Side-chain swaps in a minibinder for an archaeal RNase III domain-containing protein

The target, an RNase III domain-containing protein from Archaea: MESDFEKSVREFLARSPFCFRGLDQVQLALFCEALTHDSFSNEAADMDPPRKVPSYERLEFLGDAVLEFLVCEHVYKDTDISEGPMTDYKQDKVANHMLSQRLIEKGIDLDSIMRVGHGHIKGGKKSIEENMRADCFEALVAAIYLSYGLDEARRVVREIVL

The starting binder, 75 residues long: HMTYAEERAAVKHALYNQYKGDYRAKAKRLLEQLDAELPPDMDPGARIRALVQVLDEVFDELMAQVNARLDELMG

Backbone model:
């Protein structure tokens, strides 16, 4: 039986621009990991009995590289930006602030779906920082890449970032 | 004023940033190689698990190097 969190993840991924449906258990676990902040996992590990809950650091590690590649690919194929401004363009597209702003502009509510520890909740409201939102998105890019391949990751990055 | 623990965390983060580029390039190369080698009719769940195992191994190598260097610098 799936948890409320797992059901929420399926609903989130079914919406545009993701449009992913029918995830198997391996895929679902990967996306749940991508949407889990370290603070939640640390609290789970401190429970009695302790729970081991993966958080997004490894996926973020890979996703950063995948995102950078896809942005570079876009610049080289779809623009005629010269080398100097090209470096600035790439950094602008993948900077934490810009990724966070793009997600908000596109109406992609990571804040409501992310699992975070109580230190990030004040008065029943999540306090999600820009870097957390950006890191989570990078982790999602990796989860998409691993689950569906580079073409699907490209599609999503073009819709949200580019 | 930083405590020792805060200073140690800052150095760890700097070392991670210093080393992560080479390890990310390695992970990408190994994942591309494995993806090309895996049978096209492989069970999709098993395929994802094989790819994730490569990611985990490379990330563990990165963190082992970060931690070893951190111990050398700070004890």
């Amino acid at each position: 039986m799936e948890s409320d969190f797992e059901k929420s993840v399926r609903e989130f991924l079914a919406r545009s621009p993701f449009c992913f449906r029918g995830l198997d258990q391996v895929q679902l676990a990967l996306f749940c990991e991508a949407l889990t902040h370290d603070s939640f996992s640390n609290e789970a590990a401190d429970m009695d009995p302790p729970r081991k809950v993966p958080s997004y650091e490894r996926l973020e590690f890979l996703g950063d590289a995948v995102l950078e590649f896809l942005v570079c690919e876009h610049v080289y194929k779809d623009t005629d930006i010269s080398e100097g401004p090209m470096t600035d363009y790439k950094q602008d597209k993948v900077a934490n602030h810009m990724l966070s702003q793009r997600l908000i502009e596109k109406g992609i509510d990571l804040d409501s779906i992310m699992r975070v520890g109580h230190g990030h909740i004040k008065g029943g409201k999540k306090s999600i920082e820009e870097n957390m939102r950006a890191d989570c998105f990078e982790a999602l890019v990796a989860a998409i890449y691993l689950s569906y391949g580079l073409d699907e990751a490209r599609r999503v990055v073009r819709e949200i970032v580019l | 004023h930083m405590t020792y623990a805060e200073e140690r965390a800052a150095v760890k983060h700097a070392l991670y940033n210093q080393y992560k580029g080479d390890y990310r390039a390695k992970a990408k190369r190994l994942l591309e190689q494995l993806d090309a080698e895996l049978p096209p009719d492989m069970d999709p769940g098993a395929r994802i698990r094989a790819l994730v195992q490569v990611l985990d191994e490379v990330f563990d190598e990165l963190m082992a190097q970060v931690n070893a260097r951190l111990d050398e610098l700070m004890g």

Let's begin with the site, which is almost entirely helical. One stretch of the target offers the nonpolar F61, L62, A65, V66 and F69 among the charged E57, R58 and D64. Alongside lie its D24, V26, Q27 and L30, and its Y145, L146 and S147. The binder meets this surface with its helices 1 and 2. Both chains have an L62, so listen for whose it is.

Every structure and binding effect here is computed, and none is measured. Each candidate makes one swap in the running best and is compared with it. At first, the running best is the starting binder.

1. Our first candidate, P44→A in binder helix 2, is predicted to be tolerated, with no real change. Neither the proline nor the alanine keeps up any contact with the target, so there is presumably little here to gain or lose. We keep the proline.

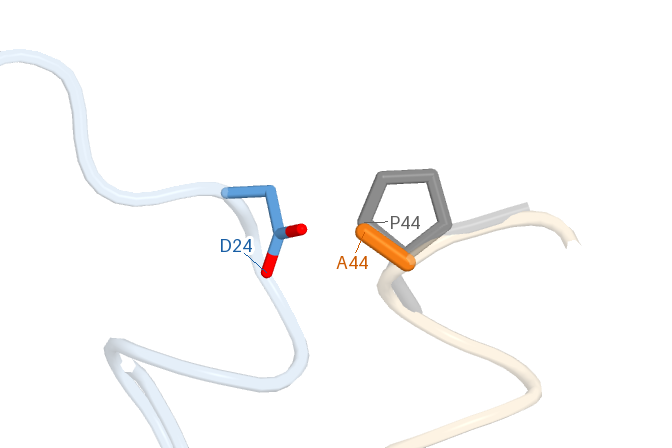
P44→A near target D24, with the old side chain in gray, the new one in orange and the target in blue. Here and below, any dashes link polar atoms that lie close in one sampled model; the text counts only contacts that most of the models share.

2. Next comes L62→D in binder helix 2, and it is a large predicted loss. The leucine rests against target F61, whereas with aspartate the binder cannot be placed reliably on the target. A likely reason is that a carboxylate pays heavily to give up its water, and the ring of a phenylalanine offers little in return.

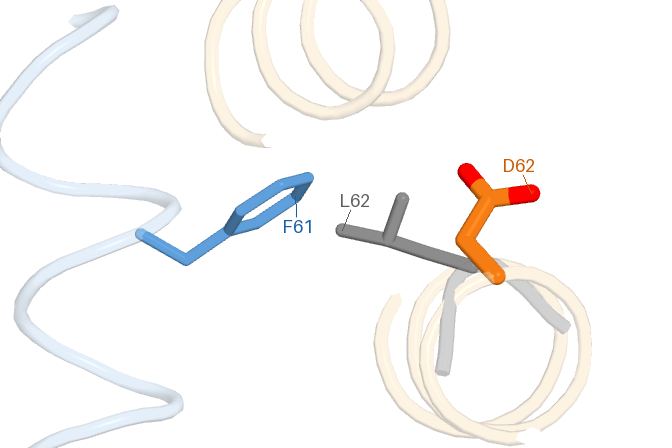
The binder's L62→D swap beside target F61.

3. With L31→K in helix 1, the modelled interface deteriorates. The leucine lies against target L62, but the lysine finds no lasting partner and the binder shifts. Binder D56 stops packing against target R58, while binder D60 forms a salt bridge with that arginine. The new ion pair apparently cannot make up for the lost nonpolar contact.

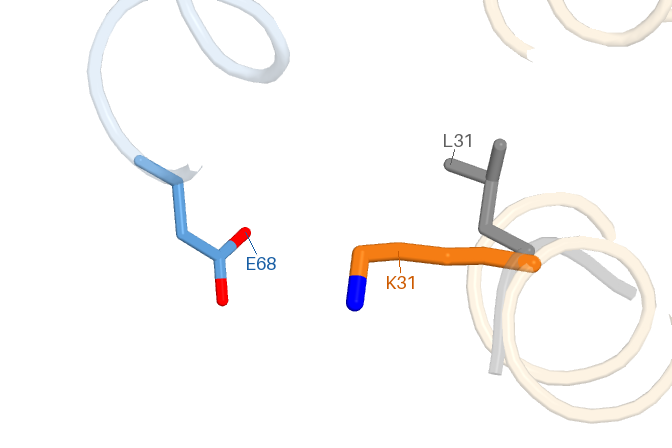
L31→K with target E68, the old binder superimposed on the new pose.

4. Back in helix 2, I48→Y is predicted to bind far worse. The isoleucine fits among target V26, Q27 and S147, and the tyrosine version has no convincing bound arrangement. We can infer that a long, rigid ring is too much for a space that suits a smaller aliphatic side chain.

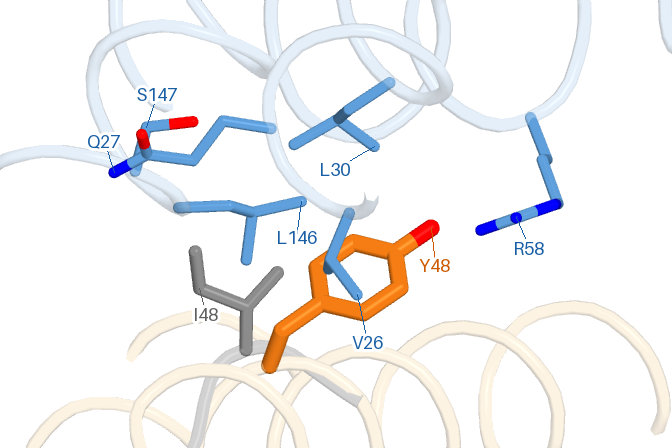
I48→Y among target V26, Q27, L30, R58, L146 and S147.

5. What about K20→F, in helix 1? The modelled interaction gets much weaker. The lysine only grazes target F61 and D64, yet with phenylalanine the binder's position becomes uncertain. Perhaps a positive charge near that aspartate matters, or perhaps the ring crowds its neighbours. Such light contacts don't explain an effect this large.

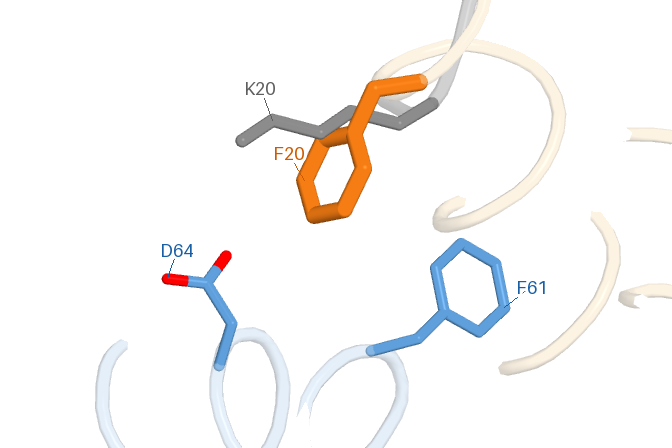
K20→F next to target F61 and D64.

6. The swap L51→F, in helix 2, is predicted to be severely damaging. The leucine makes only glancing contact with target L146, and the phenylalanine candidate yields no dependable complex. With so little direct contact at stake, the ring may instead be upsetting the binder's own packing.

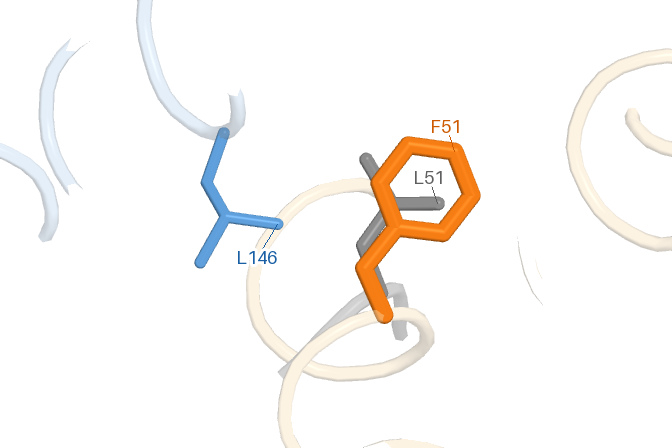
L51→F shown with target L146.

7. Now we reverse a charge in helix 1 with R24→D, and the predicted loss is large. The arginine lies along target F61, D64 and A65 and makes a salt bridge with D64. With aspartate, no clear binding mode emerges. The swap shortens the side chain and would set one negative charge near another, and both changes probably hurt.

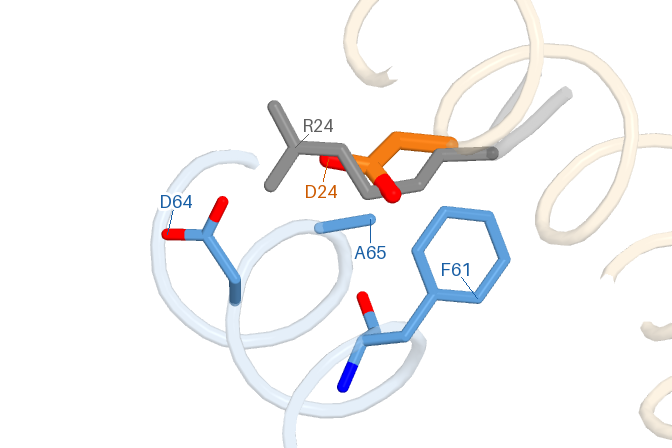
R24→D facing target F61, D64 and A65.

8. Returning to binder helix 2, L62→V is predicted to bind worse. Valine still touches target F61, as leucine does. Elsewhere, binder Y16 settles against that same ring and binder L31 reaches target L146. The contacts alone therefore don't account for the loss, although the shorter valine may cover the ring less well.

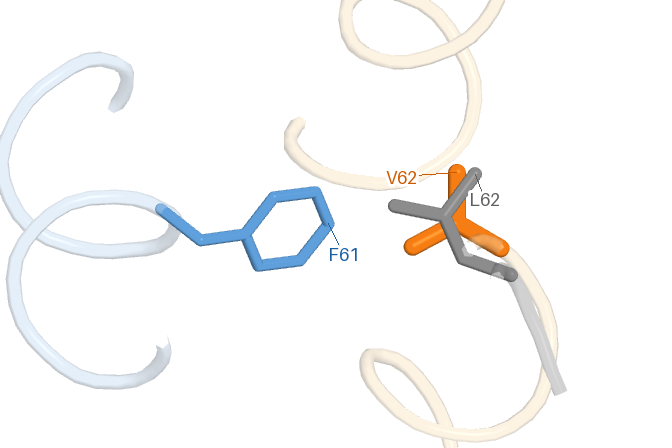
The binder's L62→V swap beside target F61.

9. With L55→D in helix 2, the modelled interface deteriorates sharply. This leucine sits in the heart of the site, against target R58, F61 and L62, and the aspartate version finds no reliable seat. You might expect the arginine to welcome an acid, but the cost of burying a charge beside nonpolar side chains seems to dominate.

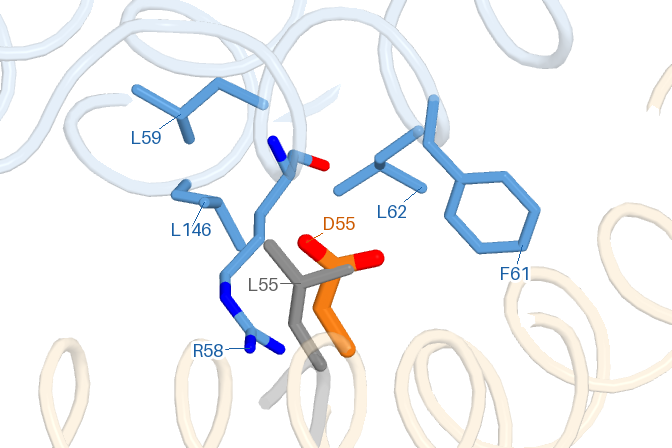
L55→D among target R58, L59, F61, L62 and L146.

10. At the same position, L55→V gives a predicted loss, though a smaller one than aspartate. Valine keeps the contacts with target R58 and L62 but no longer reaches F61. This suggests that nonpolar character does only part of the job, and that the side chain also needs leucine's length.

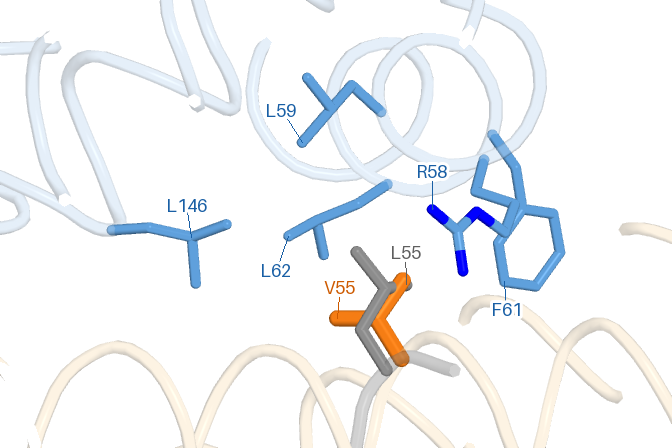
L55→V among target R58, L59, F61, L62 and L146.

11. Our next candidate is Y16→A in helix 1, and the modelled interaction gets weaker. The tyrosine just brushes target F61, while alanine has no persistent contact. Binder K20 now packs against that ring, without making up the difference. The tyrosine may help shelter the edge of the interface or support its neighbours, but its faint contact leaves the cause open.

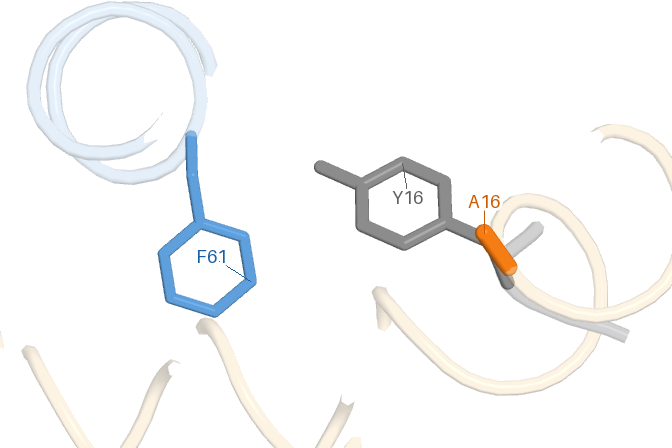
Y16→A shown with target F61.

12. The swap I48→L in helix 2 leaves predicted binding about the same. Leucine keeps target V26 and Q27, gives up S147 and picks up L30 and L146. Binder L31 also comes against target L146. Given the tyrosine result, this spot appears to care more about size than about branching. The starting binder remains the running best.

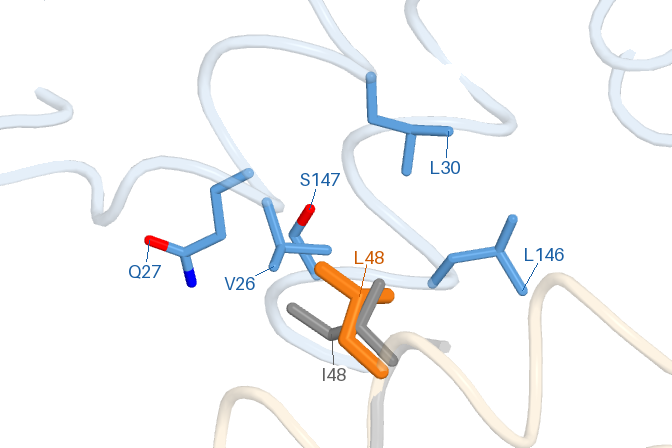
I48→L among target V26, Q27, L30, L146 and S147.

13. Take G45→M, also in helix 2: this is a predicted gain. Glycine, with no side chain, scarcely reaches target D24 and V26, whereas methionine lies against both. Over in helix 1, binder A27 also comes into contact with target F61. The added side chain plausibly fills empty space at this end of the site. This candidate becomes the running best.

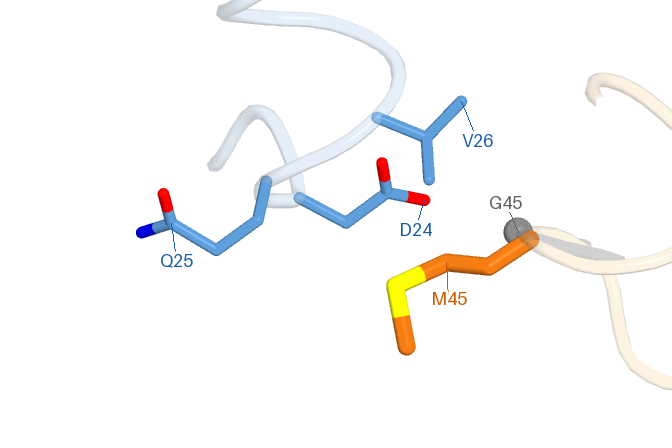
G45→M beside target D24, Q25 and V26.

14. On that background, K28→M in helix 1 is predicted to bind far better. The lysine leans on target F69, while the methionine settles onto target A65 and V66. Those are small nonpolar residues, and a flexible, uncharged side chain can probably cover them without the cost of drawing a charge out of water. We carry M28 forward together with M45.

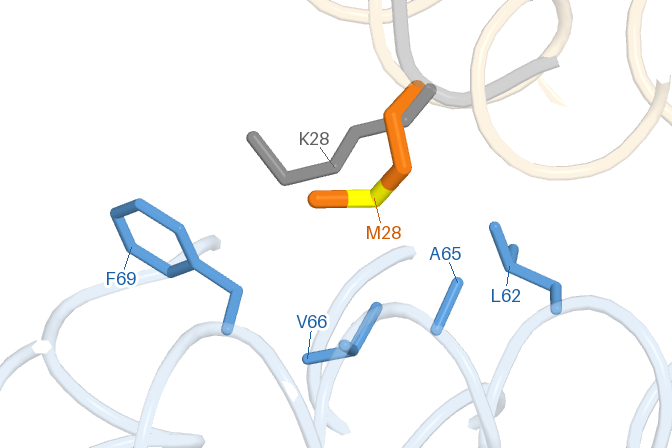
K28→M facing target L62, A65, V66 and F69.

15. Now L51→I in helix 2, where the modelled interaction gets much weaker. The leucine hardly meets target L146, yet its isomer leaves the binder without a trustworthy placement. Again the contacts offer no explanation. Since phenylalanine and isoleucine both fare badly, leucine's particular shape may be needed to hold the binder's helices in position.

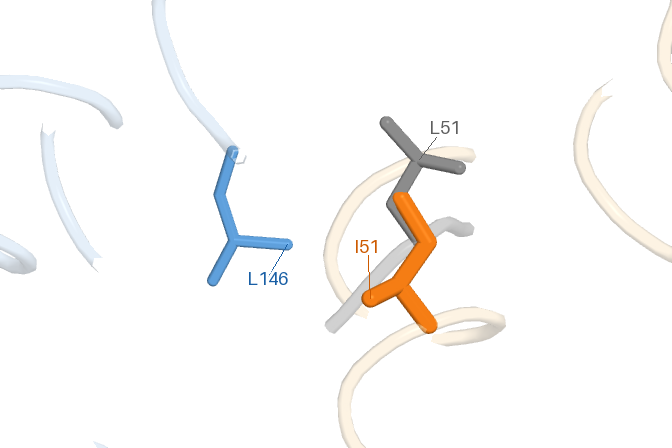
L51→I shown with target L146.

16. In helix 2, M45→E is predicted to be tolerated, coming out about level with the running best. Glutamate packs against target D24 and V26 just as methionine does, even though it brings its negative charge close to the aspartate. What seems to count here is having a side chain long enough to reach. We stay with methionine.

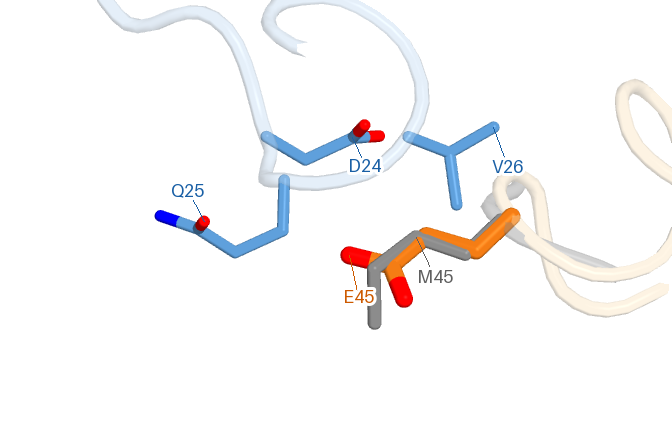
M45→E beside target D24, Q25 and V26.

17. With L62→S in binder helix 2, the modelled interface deteriorates. Serine still touches target F61, but contacts change along helix 1. Binder Y16 meets target F61, and binder E32 packs against target Y145 and hydrogen-bonds to it. Meanwhile, binder K20 loses a salt bridge to target D64, and binder R24 and A27 let go of target A65 and F61, respectively. A small polar residue probably covers the ring too poorly to preserve the surrounding fit.

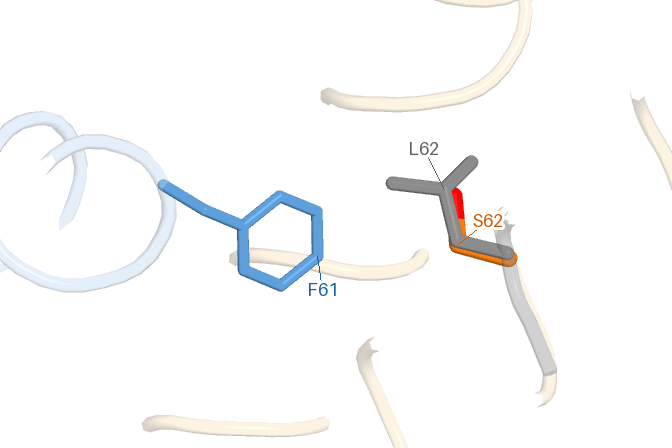
The binder's L62→S swap beside target F61.

18. In helix 1, R24→Q is predicted to be advantageous. The arginine packs against target F61 and A65 and forms a salt bridge with D64. Glutamine keeps that packing and makes hydrogen bonds to target D64 and to the backbone of F61. Its neutral amide can donate hydrogen bonds, which the charged aspartate tried earlier cannot, and it may fit more neatly than arginine. This candidate becomes the running best.

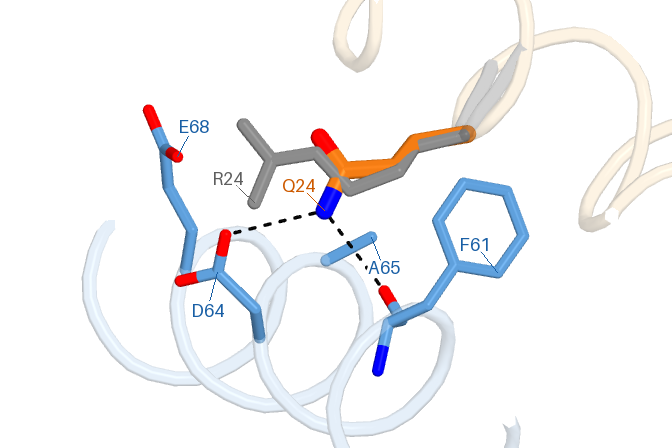
R24→Q facing target F61, D64, A65 and E68.

So the best design overall is G45→M/K28→M/R24→Q. It is predicted to bind far better than the starting binder, and its interface is modelled with confidence.

Here is its sequence: HMTYAEERAAVKHALYNQYKGDYQAKAMRLLEQLDAELPPDMDPMARIRALVQVLDEVFDELMAQVNARLDELMG

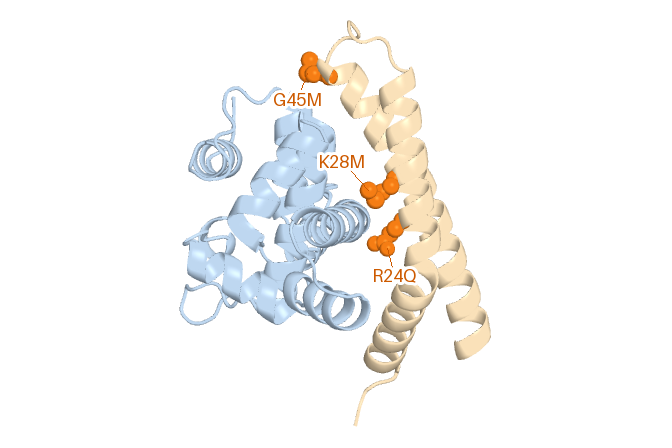
The whole final complex, with the target in pale blue, the binder in pale orange and the side chains that differ from the start as orange spheres.

What, then, does this target want from a binder? The predictions favor a nonpolar surround for target F61, supplied by binder Y23, A27, L55, V58, F59 and L62. At binder positions 55 and 62, leucine does better than every shorter or polar replacement tried. They also favor leucine at binder position 31, against target L62, and isoleucine or leucine at position 48, against target V26 and Q27. Binder R49 and V52 add packing, and binder D56 pairs with target R58, though no swap tests those positions.

The predicted gains come from matching each side chain to the surface it faces. The largest is from methionine at binder position 28, which in the final design covers target A65, V66 and F69. Binder position 45 prefers a long side chain to glycine, with methionine and glutamate about equal. Near target D64, the predictions favor hydrogen-bond donors: glutamine at binder position 24, with lysine at position 20 supplying a salt bridge.

As for what to avoid in the binder, the predictions argue against aspartate at 24, 55 or 62, lysine at 31, and the aromatic rings tried at 20, 48 and 51. They also favor keeping binder Y16, K20 and L51. Each only skims the target at the start, yet every replacement tried for them brings a predicted loss.